Q: A phenylalanine sits between a glycine and a glutamate in one loop of the binding site. What protein is it part of?

A: The target is a CSN8/PSMD8/EIF3K domain-containing protein from Panicoideae, possibly just one domain of it, and the binder is a nanobody. Nothing here is measured in a lab: the structures are computed, and each effect is judged from the predicted interface.

Q: These are the sequences, each numbered sequentially, with no antibody numbering scheme.

Target: MDLSAVQAALSDKSYTAVASLCDELLLQAASKGTNTDEWPYSVHLLAHLYINDLNSARFFWKSLPQEVKDTRPELAAVWRIGQCLWNRDYAGVNTAAQGFEWGPDLTEFITAFLEIW

Starting nanobody: QVQLQESGGGLVQAGGSLRLSCAVSGSTVSDYYMGWYRQAPGKQREFVASIGRKGITYYRDSVKGRFTISRDNAKNTVYLQMNSLKPEDTAVYYCNAQDLRSGWSLNYPDYWGQGTQVTVSS

Co-folded model of the target and the binder:
């Protein structure tokens, strides 16, 4: 699976483009039957939150296998941020973001996210 | 090269406490994102707790407030203090070290211990 467009968007800080890039690539992977075990779930979920598309974020989360939810603490931490957003708990957003040590792929993205919220 | 060895498991009554240890050899514990996972018979492995390189901790909801992860850099060891144990906590507990120095988070090499059995009787 080729994620170079997503990596480029993150490197360029073009965060508004990330959600549609992820949606398109996942659709392409599904049409080709490509294995998505290595899909960047945390980036994809945060991208929907970044553009304030909370419905897409909730649908994405609900579509995930329970194993993915149970074994990926970074993804669960992004979900916690989403829960705070739709409850309009903006202090909770900041607390959730400060309460997890984000991986290199997400560190700058989370910082940019907090600046718009 | 990096080796993880868990210890401290055993049989304990509900409401009791145990302290698990994960001794790291072949590398420095503070270079890794360290975690505890568990697997009960017939179930999938699940995340329990983690401590990042900066010391930020994170917990699955069902153990928050009962379990505490900590790291001792001088002893090169990570601990999981488990209080108020329930029969549902019965599982093999695994230590995990993840090297976050390169690549996507899904592609980071990780290392696993052999596990330590925790059995909580009712």
């Amino acid at each position: 699976m080729d994620l170079s467009a997503v990596q480029a968007a993150l490197s360029d800080k073009s965060y508004t483009a990330v959600a549609s890039l992820c949606d398109e690539l996942l659709l392409q992977a599904a049409s080709k039957g490509t294995n998505t075990d290595e899909w960047p779930y945390s980036v994809h979920l945060l991208a929907h939150l970044y553009i304030n598309d909370l419905n897409s974020a909730r649908f994405f989360w609900k579509s995930l296998p329970q194993e993915v939810k149970d074994t990926r603490p970074e993804l669960a931490a992004v979900w916690r941020i989403g829960q705070c957003l739709w409850n309009r708990d903006y202090a909770g957003v900041n607390t959730a973001a400060q309460g997890f040590e984000w991986g290199p792929d997400l560190t700058e993205f989370i910082t940019a996210f907090l600046e718009i919220w | 090269q990096v080796q993880l060895q868990e210890s401290g498991g055993g049989l304990v009554q509900a409401g009791g406490s145990l302290r698990l240890s994960c001794a790291v050899s072949g590398s420095t514990v503070s270079d890794y994102y360290m975690g505890w996972y568990r697997q009960a018979p017939g179930k999938q492995r699940e995340f329990v707790a983690s401590i990042g390189r900066k010391g930020i901790t994170y917990y699955r909801d069902s153990v928050k407030g009962r379990f505490t992860i900590s790291r001792d850099n001088a002893k090169n060891t990570v601990y999981l203090q488990m209080n108020s144990l329930k029969p549902e906590d019965t599982a093999v507990y695994y230590c995990n070290a993840q090297d976050l120095r390169s690549g996507w988070s899904l592609n980071y090499p990780d290392y696993w211990g052999q596990g330590t059995q925790v059995t909580v009787s009712s």

How do they meet?

A: The nanobody's CDR2 lies against that target loop, at Phe100 and Glu101, and the helix carrying Pro73. Its framework meets target Glu67 and Asp70, while CDR3 reaches Gln7, Leu10, Pro40 and Pro104. Each variant is built on the best design so far and succeeds it only by outperforming it.

Q: What does Y33L+D110S do?

A: It underperforms in silico. In CDR1, Tyr33 grazes target Phe100 and Glu101, and the shorter leucine loses even that. CDR3 position 110 makes no lasting contact either way. The lost reach may matter, but the replacements are not separated.

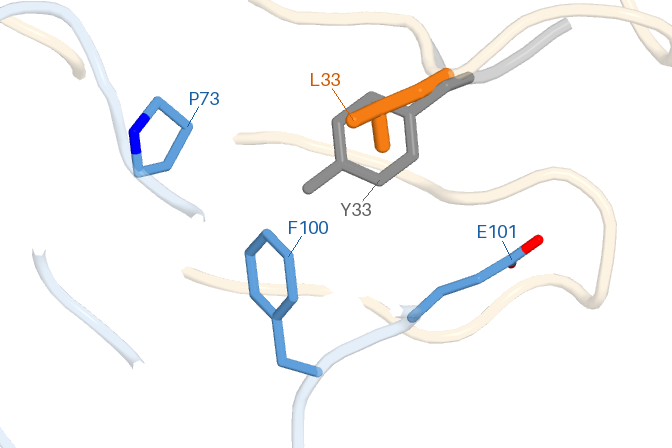
Y33L near target Pro73, Phe100 and Glu101, with the old side chain gray, the new one orange and target residues blue. Dashes in these pictures mark polar contacts in a single prediction; the text goes by what most predictions agree on, which may be fewer bonds.

Q: And R53G?

A: Predicted binding is essentially unchanged, so Arg53 stays. This CDR2 residue hydrogen-bonds to target Glu101 through its backbone, which glycine can do equally well.

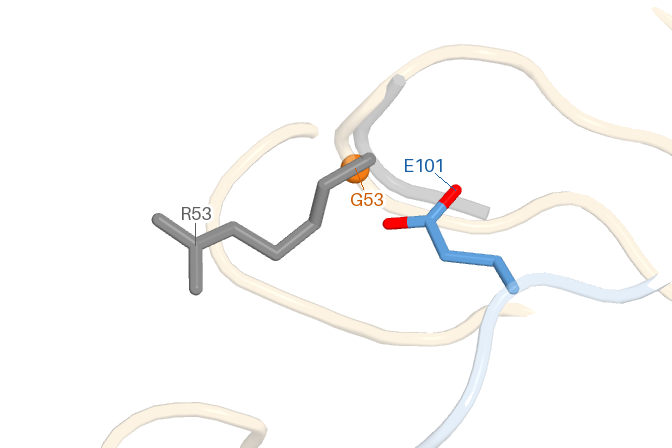
R53G beside target Glu101.

Q: How does Y58T+N107T fare?

A: It is strongly disfavored by the calculation, and no reliable binding arrangement emerges. CDR2's Tyr58 rests against target Pro73, Ala77 and Phe100, whereas CDR3's Asn107 only brushes Glu38. Losing the ring is the likelier cause, though both change together.

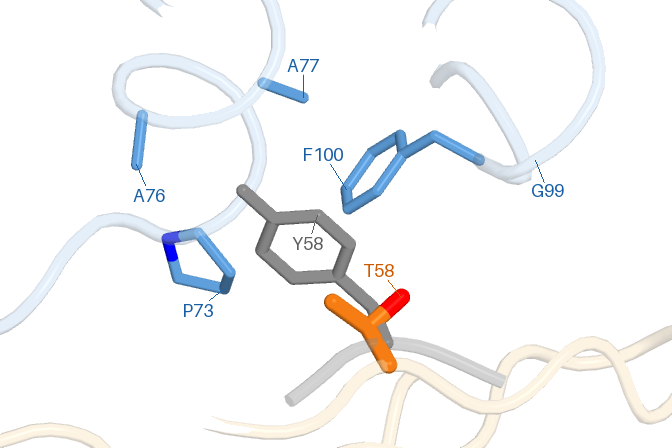
Y58T among target Pro73, Ala76, Ala77, Gly99 and Phe100.

Q: What about L106D, in CDR3?

A: Predicted affinity falls sharply. Leu106 leans on target Pro40, and with aspartate the complex cannot be placed with confidence. In this arrangement, a carboxylate presumably suits neither the proline nor the target's nearby Asp37 and Glu38.

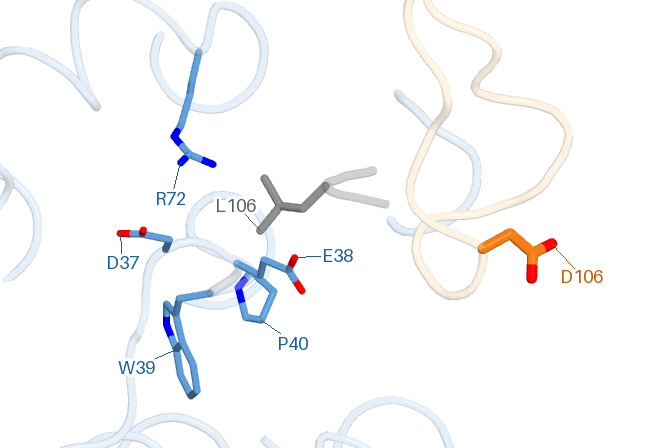
L106D laid onto the earlier design's pose, near target Asp37, Glu38, Trp39, Pro40 and Arg72.

Q: What happens with Y33R+Y108D?

A: It outperforms the start in silico and becomes the best design so far. Where tyrosine only grazed the target, Arg33 forms a salt bridge with Glu74, lies against Phe100 and hydrogen-bonds to the Glu101 backbone. A long, positive side chain seems well matched to this acidic spot. Binder Arg53 also gains a salt bridge to Glu101, while Asp108 in CDR3 gives up tyrosine's contact with target Pro104. This pair alone cannot apportion the credit.

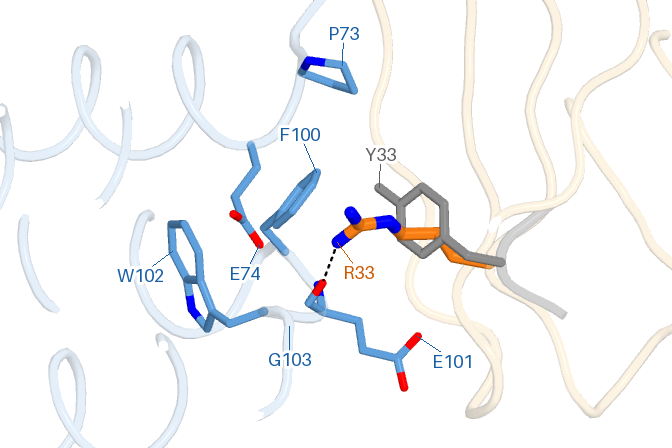
Y33R with target Pro73, Glu74, Phe100, Glu101, Trp102 and Gly103.

Q: And L106D on this background?

A: Predicted binding is greatly reduced, again without a dependable model of the complex. Leu106 here touches target Glu38 as well as Pro40, so aspartate may be meeting a like charge.

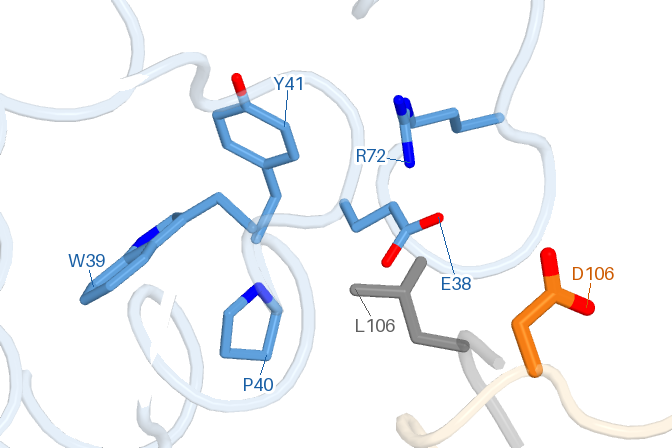
L106D laid onto the earlier design's pose, near target Glu38, Trp39, Pro40, Tyr41 and Arg72.

Q: What does R53G do now?

A: It is predicted to be very harmful. Glycine keeps the backbone hydrogen bond but loses the packing and salt bridge that Arg53 now makes with target Glu101. Binder Lys54 and Ile56 pick up contacts there, apparently without compensating. The side chain seems to matter more in this design than at the start.

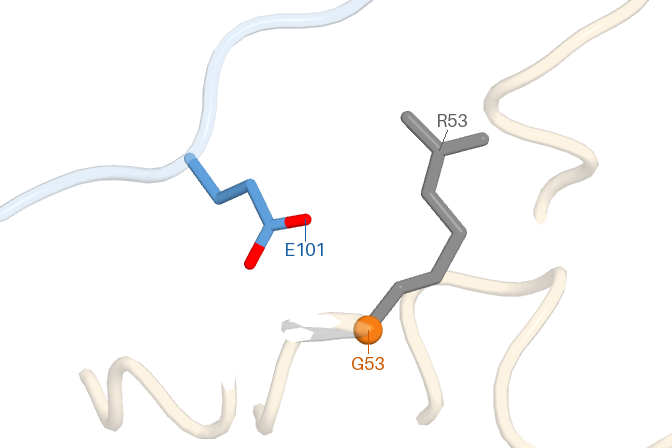
R53G next to target Glu101.

Q: How about W104H?

A: The calculation disfavors it. CDR3's Trp104 spreads across target Gln7, Leu10, Pro40 and Asp105, while histidine merely skims Gln7. The smaller, more polar ring probably cannot cover that partly hydrophobic surface.

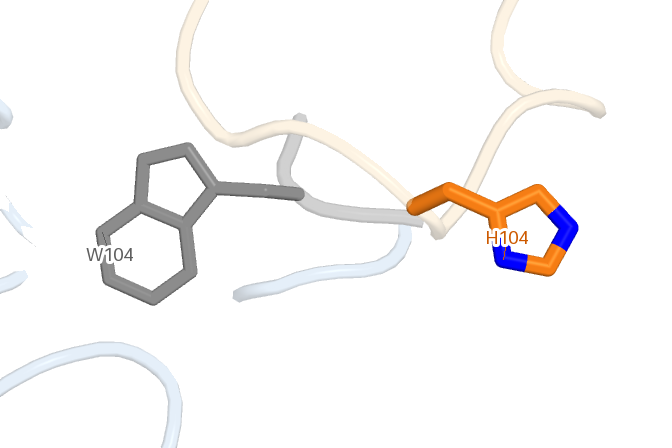
W104H, with the old binder laid onto the new pose and no target residue close enough to be drawn.

Q: What comes of D108Y?

A: Predicted affinity rises, and the variant is carried forward. Asp108 has no stable contact and the restored tyrosine only brushes target Thr71, so contacts explain little; removing a negative charge near an acidic target may help. Y33R is now the sole difference from the start, which credits it with the earlier gain.

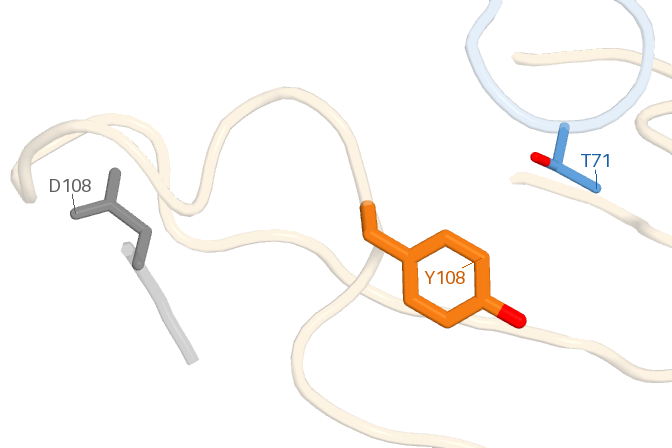
D108Y near target Thr71, with the old binder laid onto the new pose.

Q: And Y58S?

A: It underperforms badly in silico. Tyr58 spans target Pro73, Ala77, Arg80 and Phe100, and serine retains only Phe100. This single replacement suggests that a broad ring is needed to bridge the target's helix and loop.

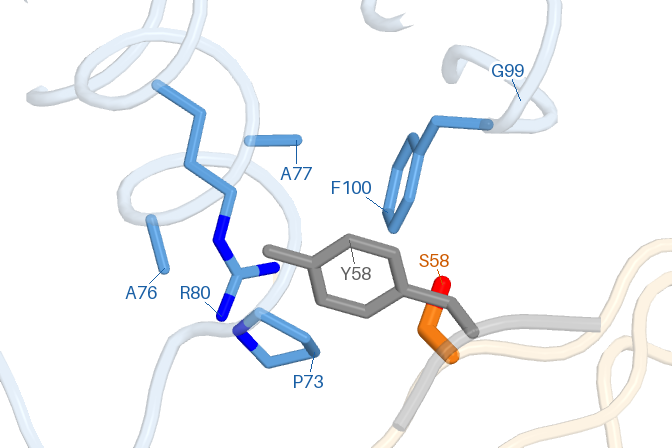
Y58S among target Pro73, Ala76, Ala77, Arg80, Gly99 and Phe100.

Q: What is the result of I56Y+L100G?

A: Predicted binding drops steeply. CDR2's Ile56 sits against target Gly99 and Phe100, whereas tyrosine moves to Glu101. In CDR3, Leu100 touches Glu101, and glycine leaves only a faint contact with Pro104. Salt bridges from binder Arg53 to Glu101 and from Arg60 to Asp70 also vanish. Either replacement could be responsible.

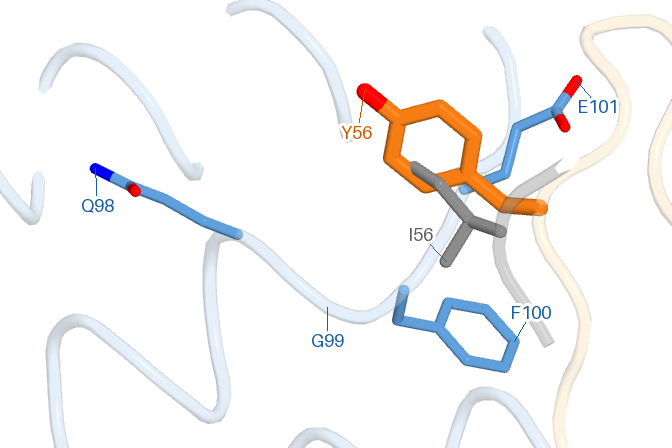
I56Y with target Gln98, Gly99, Phe100 and Glu101.

Q: What does L106D do in the current design?

A: It is favored by the calculation and becomes the best design so far. Leu106 in this background lies by target Gly103 and Pro104. Aspartate settles elsewhere, hydrogen-bonding to the side chain and backbone of Ser42 and, through its own backbone, to Arg72. The designs that reject it lack either Arg33 or Tyr108, so together these may let CDR3 bring the carboxylate to suitable partners.

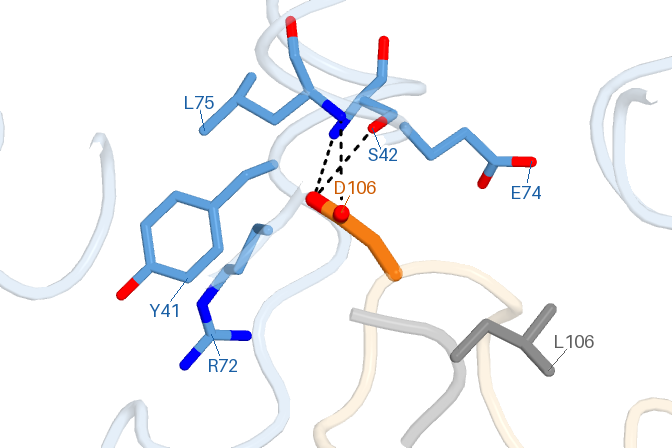
L106D with target Tyr41, Ser42, Arg72, Glu74 and Leu75, the old binder laid onto the new pose.

Q: And R53G with that aspartate in place?

A: Predicted affinity falls a long way. Arg53 shows only its backbone hydrogen bond to target Glu101 here, and glycine keeps it, so the local contacts do not explain the loss. Elsewhere, binder Tyr37 and Phe47 let go of target Thr71, and Gly55 of Glu101, hinting at a wider shift.

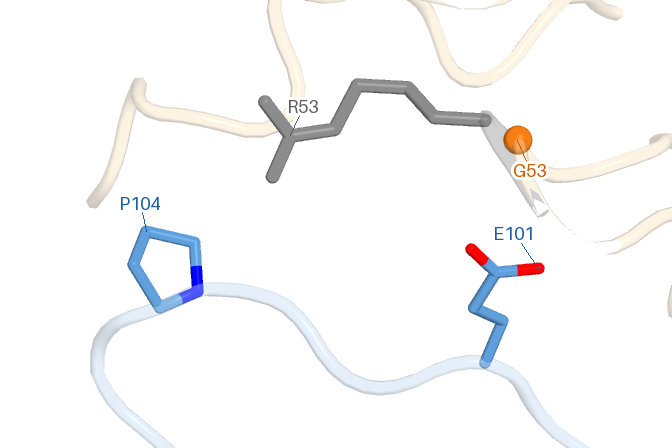
R53G near target Glu101 and Pro104.

Q: How does G52S+Y58I turn out?

A: The calculation strongly disfavors it and finds no trustworthy pose. CDR2's Gly52 lies just beside target Glu101, where serine might crowd. Isoleucine is hydrophobic but may be too short to span Pro73, Ala77 and Phe100 as Tyr58 does. Their effects cannot be told apart.

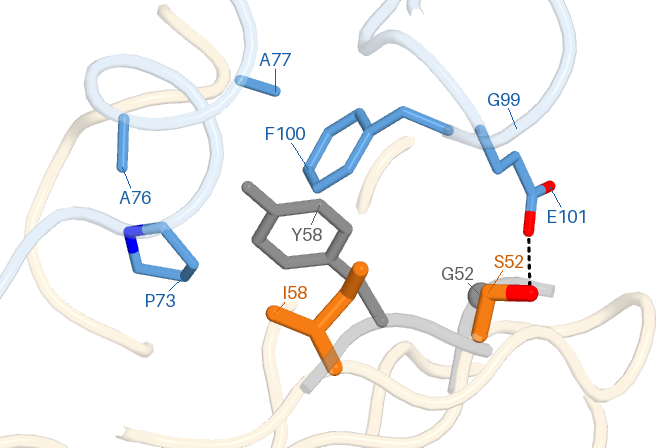
Y58I and G52S with target Pro73, Ala76, Ala77, Gly99, Phe100 and Glu101.

Q: What about S50I+R101S?

A: Predicted binding is improved, and both replacements are kept. In CDR2, Ser50 hardly reaches target Phe100, while isoleucine nestles against Pro73, a good nonpolar partner. Framework Phe47 trades target Thr71 for packing against Asp70 and Arg72. CDR3 position 101 stays clear of the target before and after, so Ile50 is the more plausible contributor, though it is not isolated.

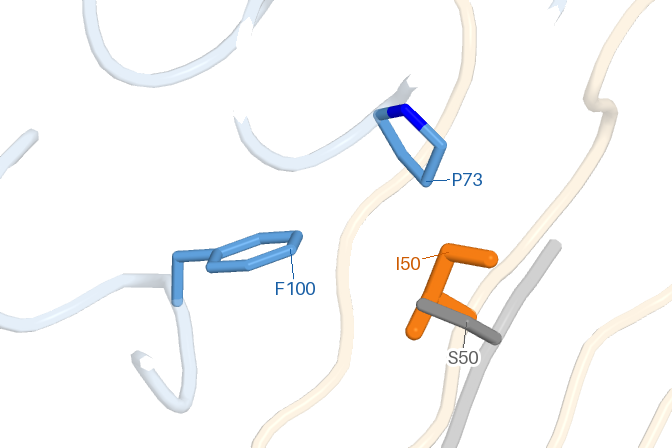
S50I beside target Pro73 and Phe100.

Q: And L100E?

A: This is predicted to be severely harmful. Binder Leu100 rests on target Gly103, and glutamate leaves the complex without a convincing arrangement. A negative charge close to target Glu101 may be poorly tolerated.

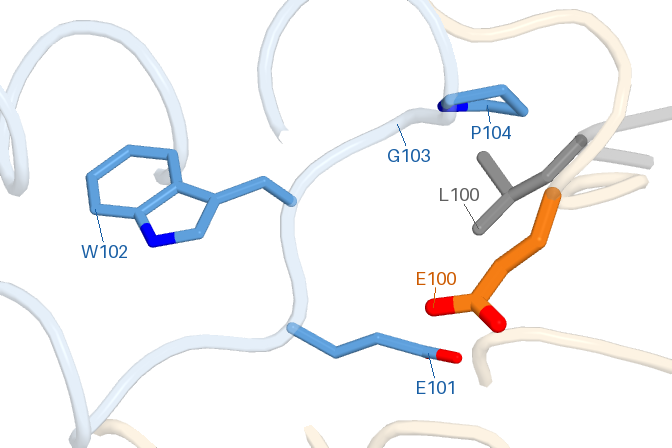
L100E laid onto the earlier design's pose, near target Glu101, Trp102, Gly103 and Pro104.

Q: What does I50A do?

A: It underperforms by a wide margin in silico. Alanine cannot reach target Pro73 as isoleucine does, and binder Phe47 loses its packing against Asp70 and Arg72. Bulk at position 50 appears to support the neighboring framework contacts too.

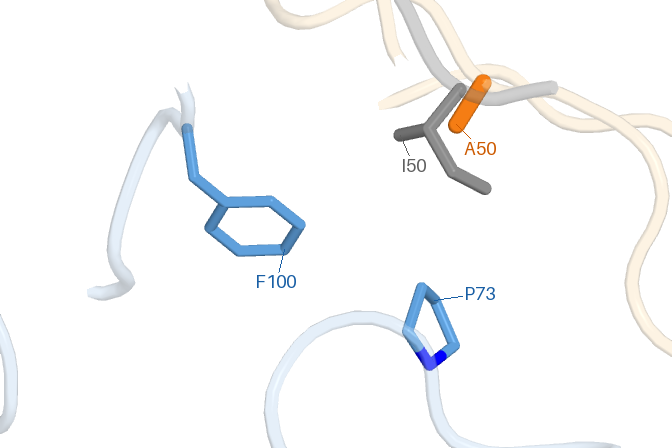
I50A beside target Pro73 and Phe100.

Q: How does R53E+Y59F compare?

A: Predicted binding is much reduced. Arg53 has its salt bridge and packing with target Glu101 in this design; glutamate keeps only the backbone hydrogen bond and brings a like charge. In CDR2, Y59F also removes a light touch on target Arg80. Charge reversal is the more obvious suspect, but it is not tested alone.

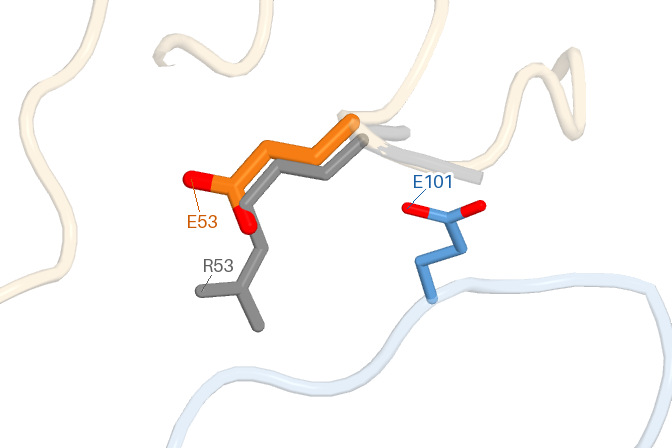
R53E beside target Glu101.

Q: And I50K+N107K?

A: Predicted affinity falls heavily. Lys50 scarcely meets target Pro73, and binder Phe47 again loses packing, much as with alanine. Lys107 still touches target Glu38 but lacks asparagine's hydrogen bond to its backbone. Either loss could matter, and adding positive charge is evidently not enough.

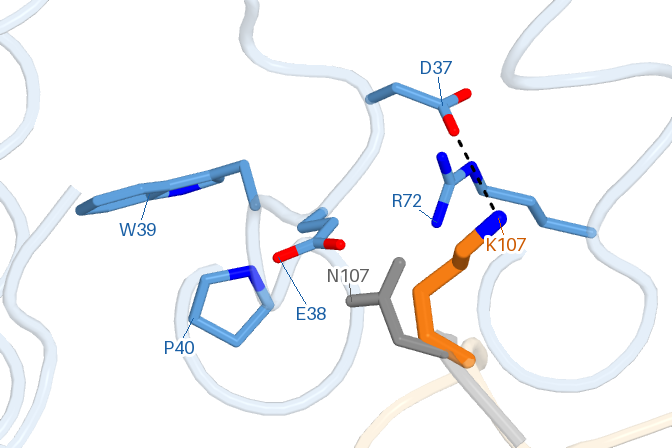
N107K near target Asp37, Glu38, Trp39, Pro40 and Arg72.

Q: Which design is best overall?

A: The one carrying Y33R+S50I+R101S+L106D. It far outperforms the start in silico, and its interface is predicted with confidence.

Final nanobody: QVQLQESGGGLVQAGGSLRLSCAVSGSTVSDYRMGWYRQAPGKQREFVAIIGRKGITYYRDSVKGRFTISRDNAKNTVYLQMNSLKPEDTAVYYCNAQDLSSGWSDNYPDYWGQGTQVTVSS

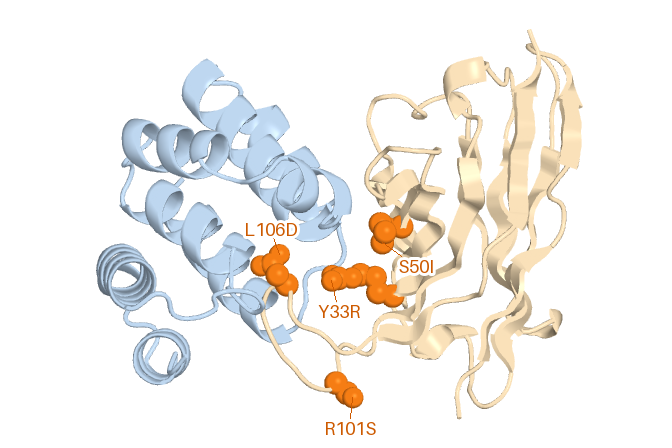
The final complex, with the target pale blue, the binder pale orange and side chains that differ from the start as orange spheres.

Q: What does this target want from a binder?

A: The predictions favor long, positive side chains facing its glutamates: Arg33 for Glu74 and, once that is present, Arg53 for Glu101. Around target Pro73 and Phe100 they favor nonpolar bulk, with an aromatic Tyr58 and a branched Ile50 beside framework Phe47.

In CDR3, they favor the large ring of Trp104 over target Gln7, Leu10 and Pro40, and leucine over glutamate at position 100. Asp106 is favored for hydrogen bonding around target Ser42, but only in the background with both Arg33 and Tyr108.

The calculations argue against shrinking binder positions 50, 58 or 104, stripping Arg53 from the improved designs, and placing acids at 100, 108 or probably 53. They also show that a replacement's predicted effect can reverse when the rest of the binder changes.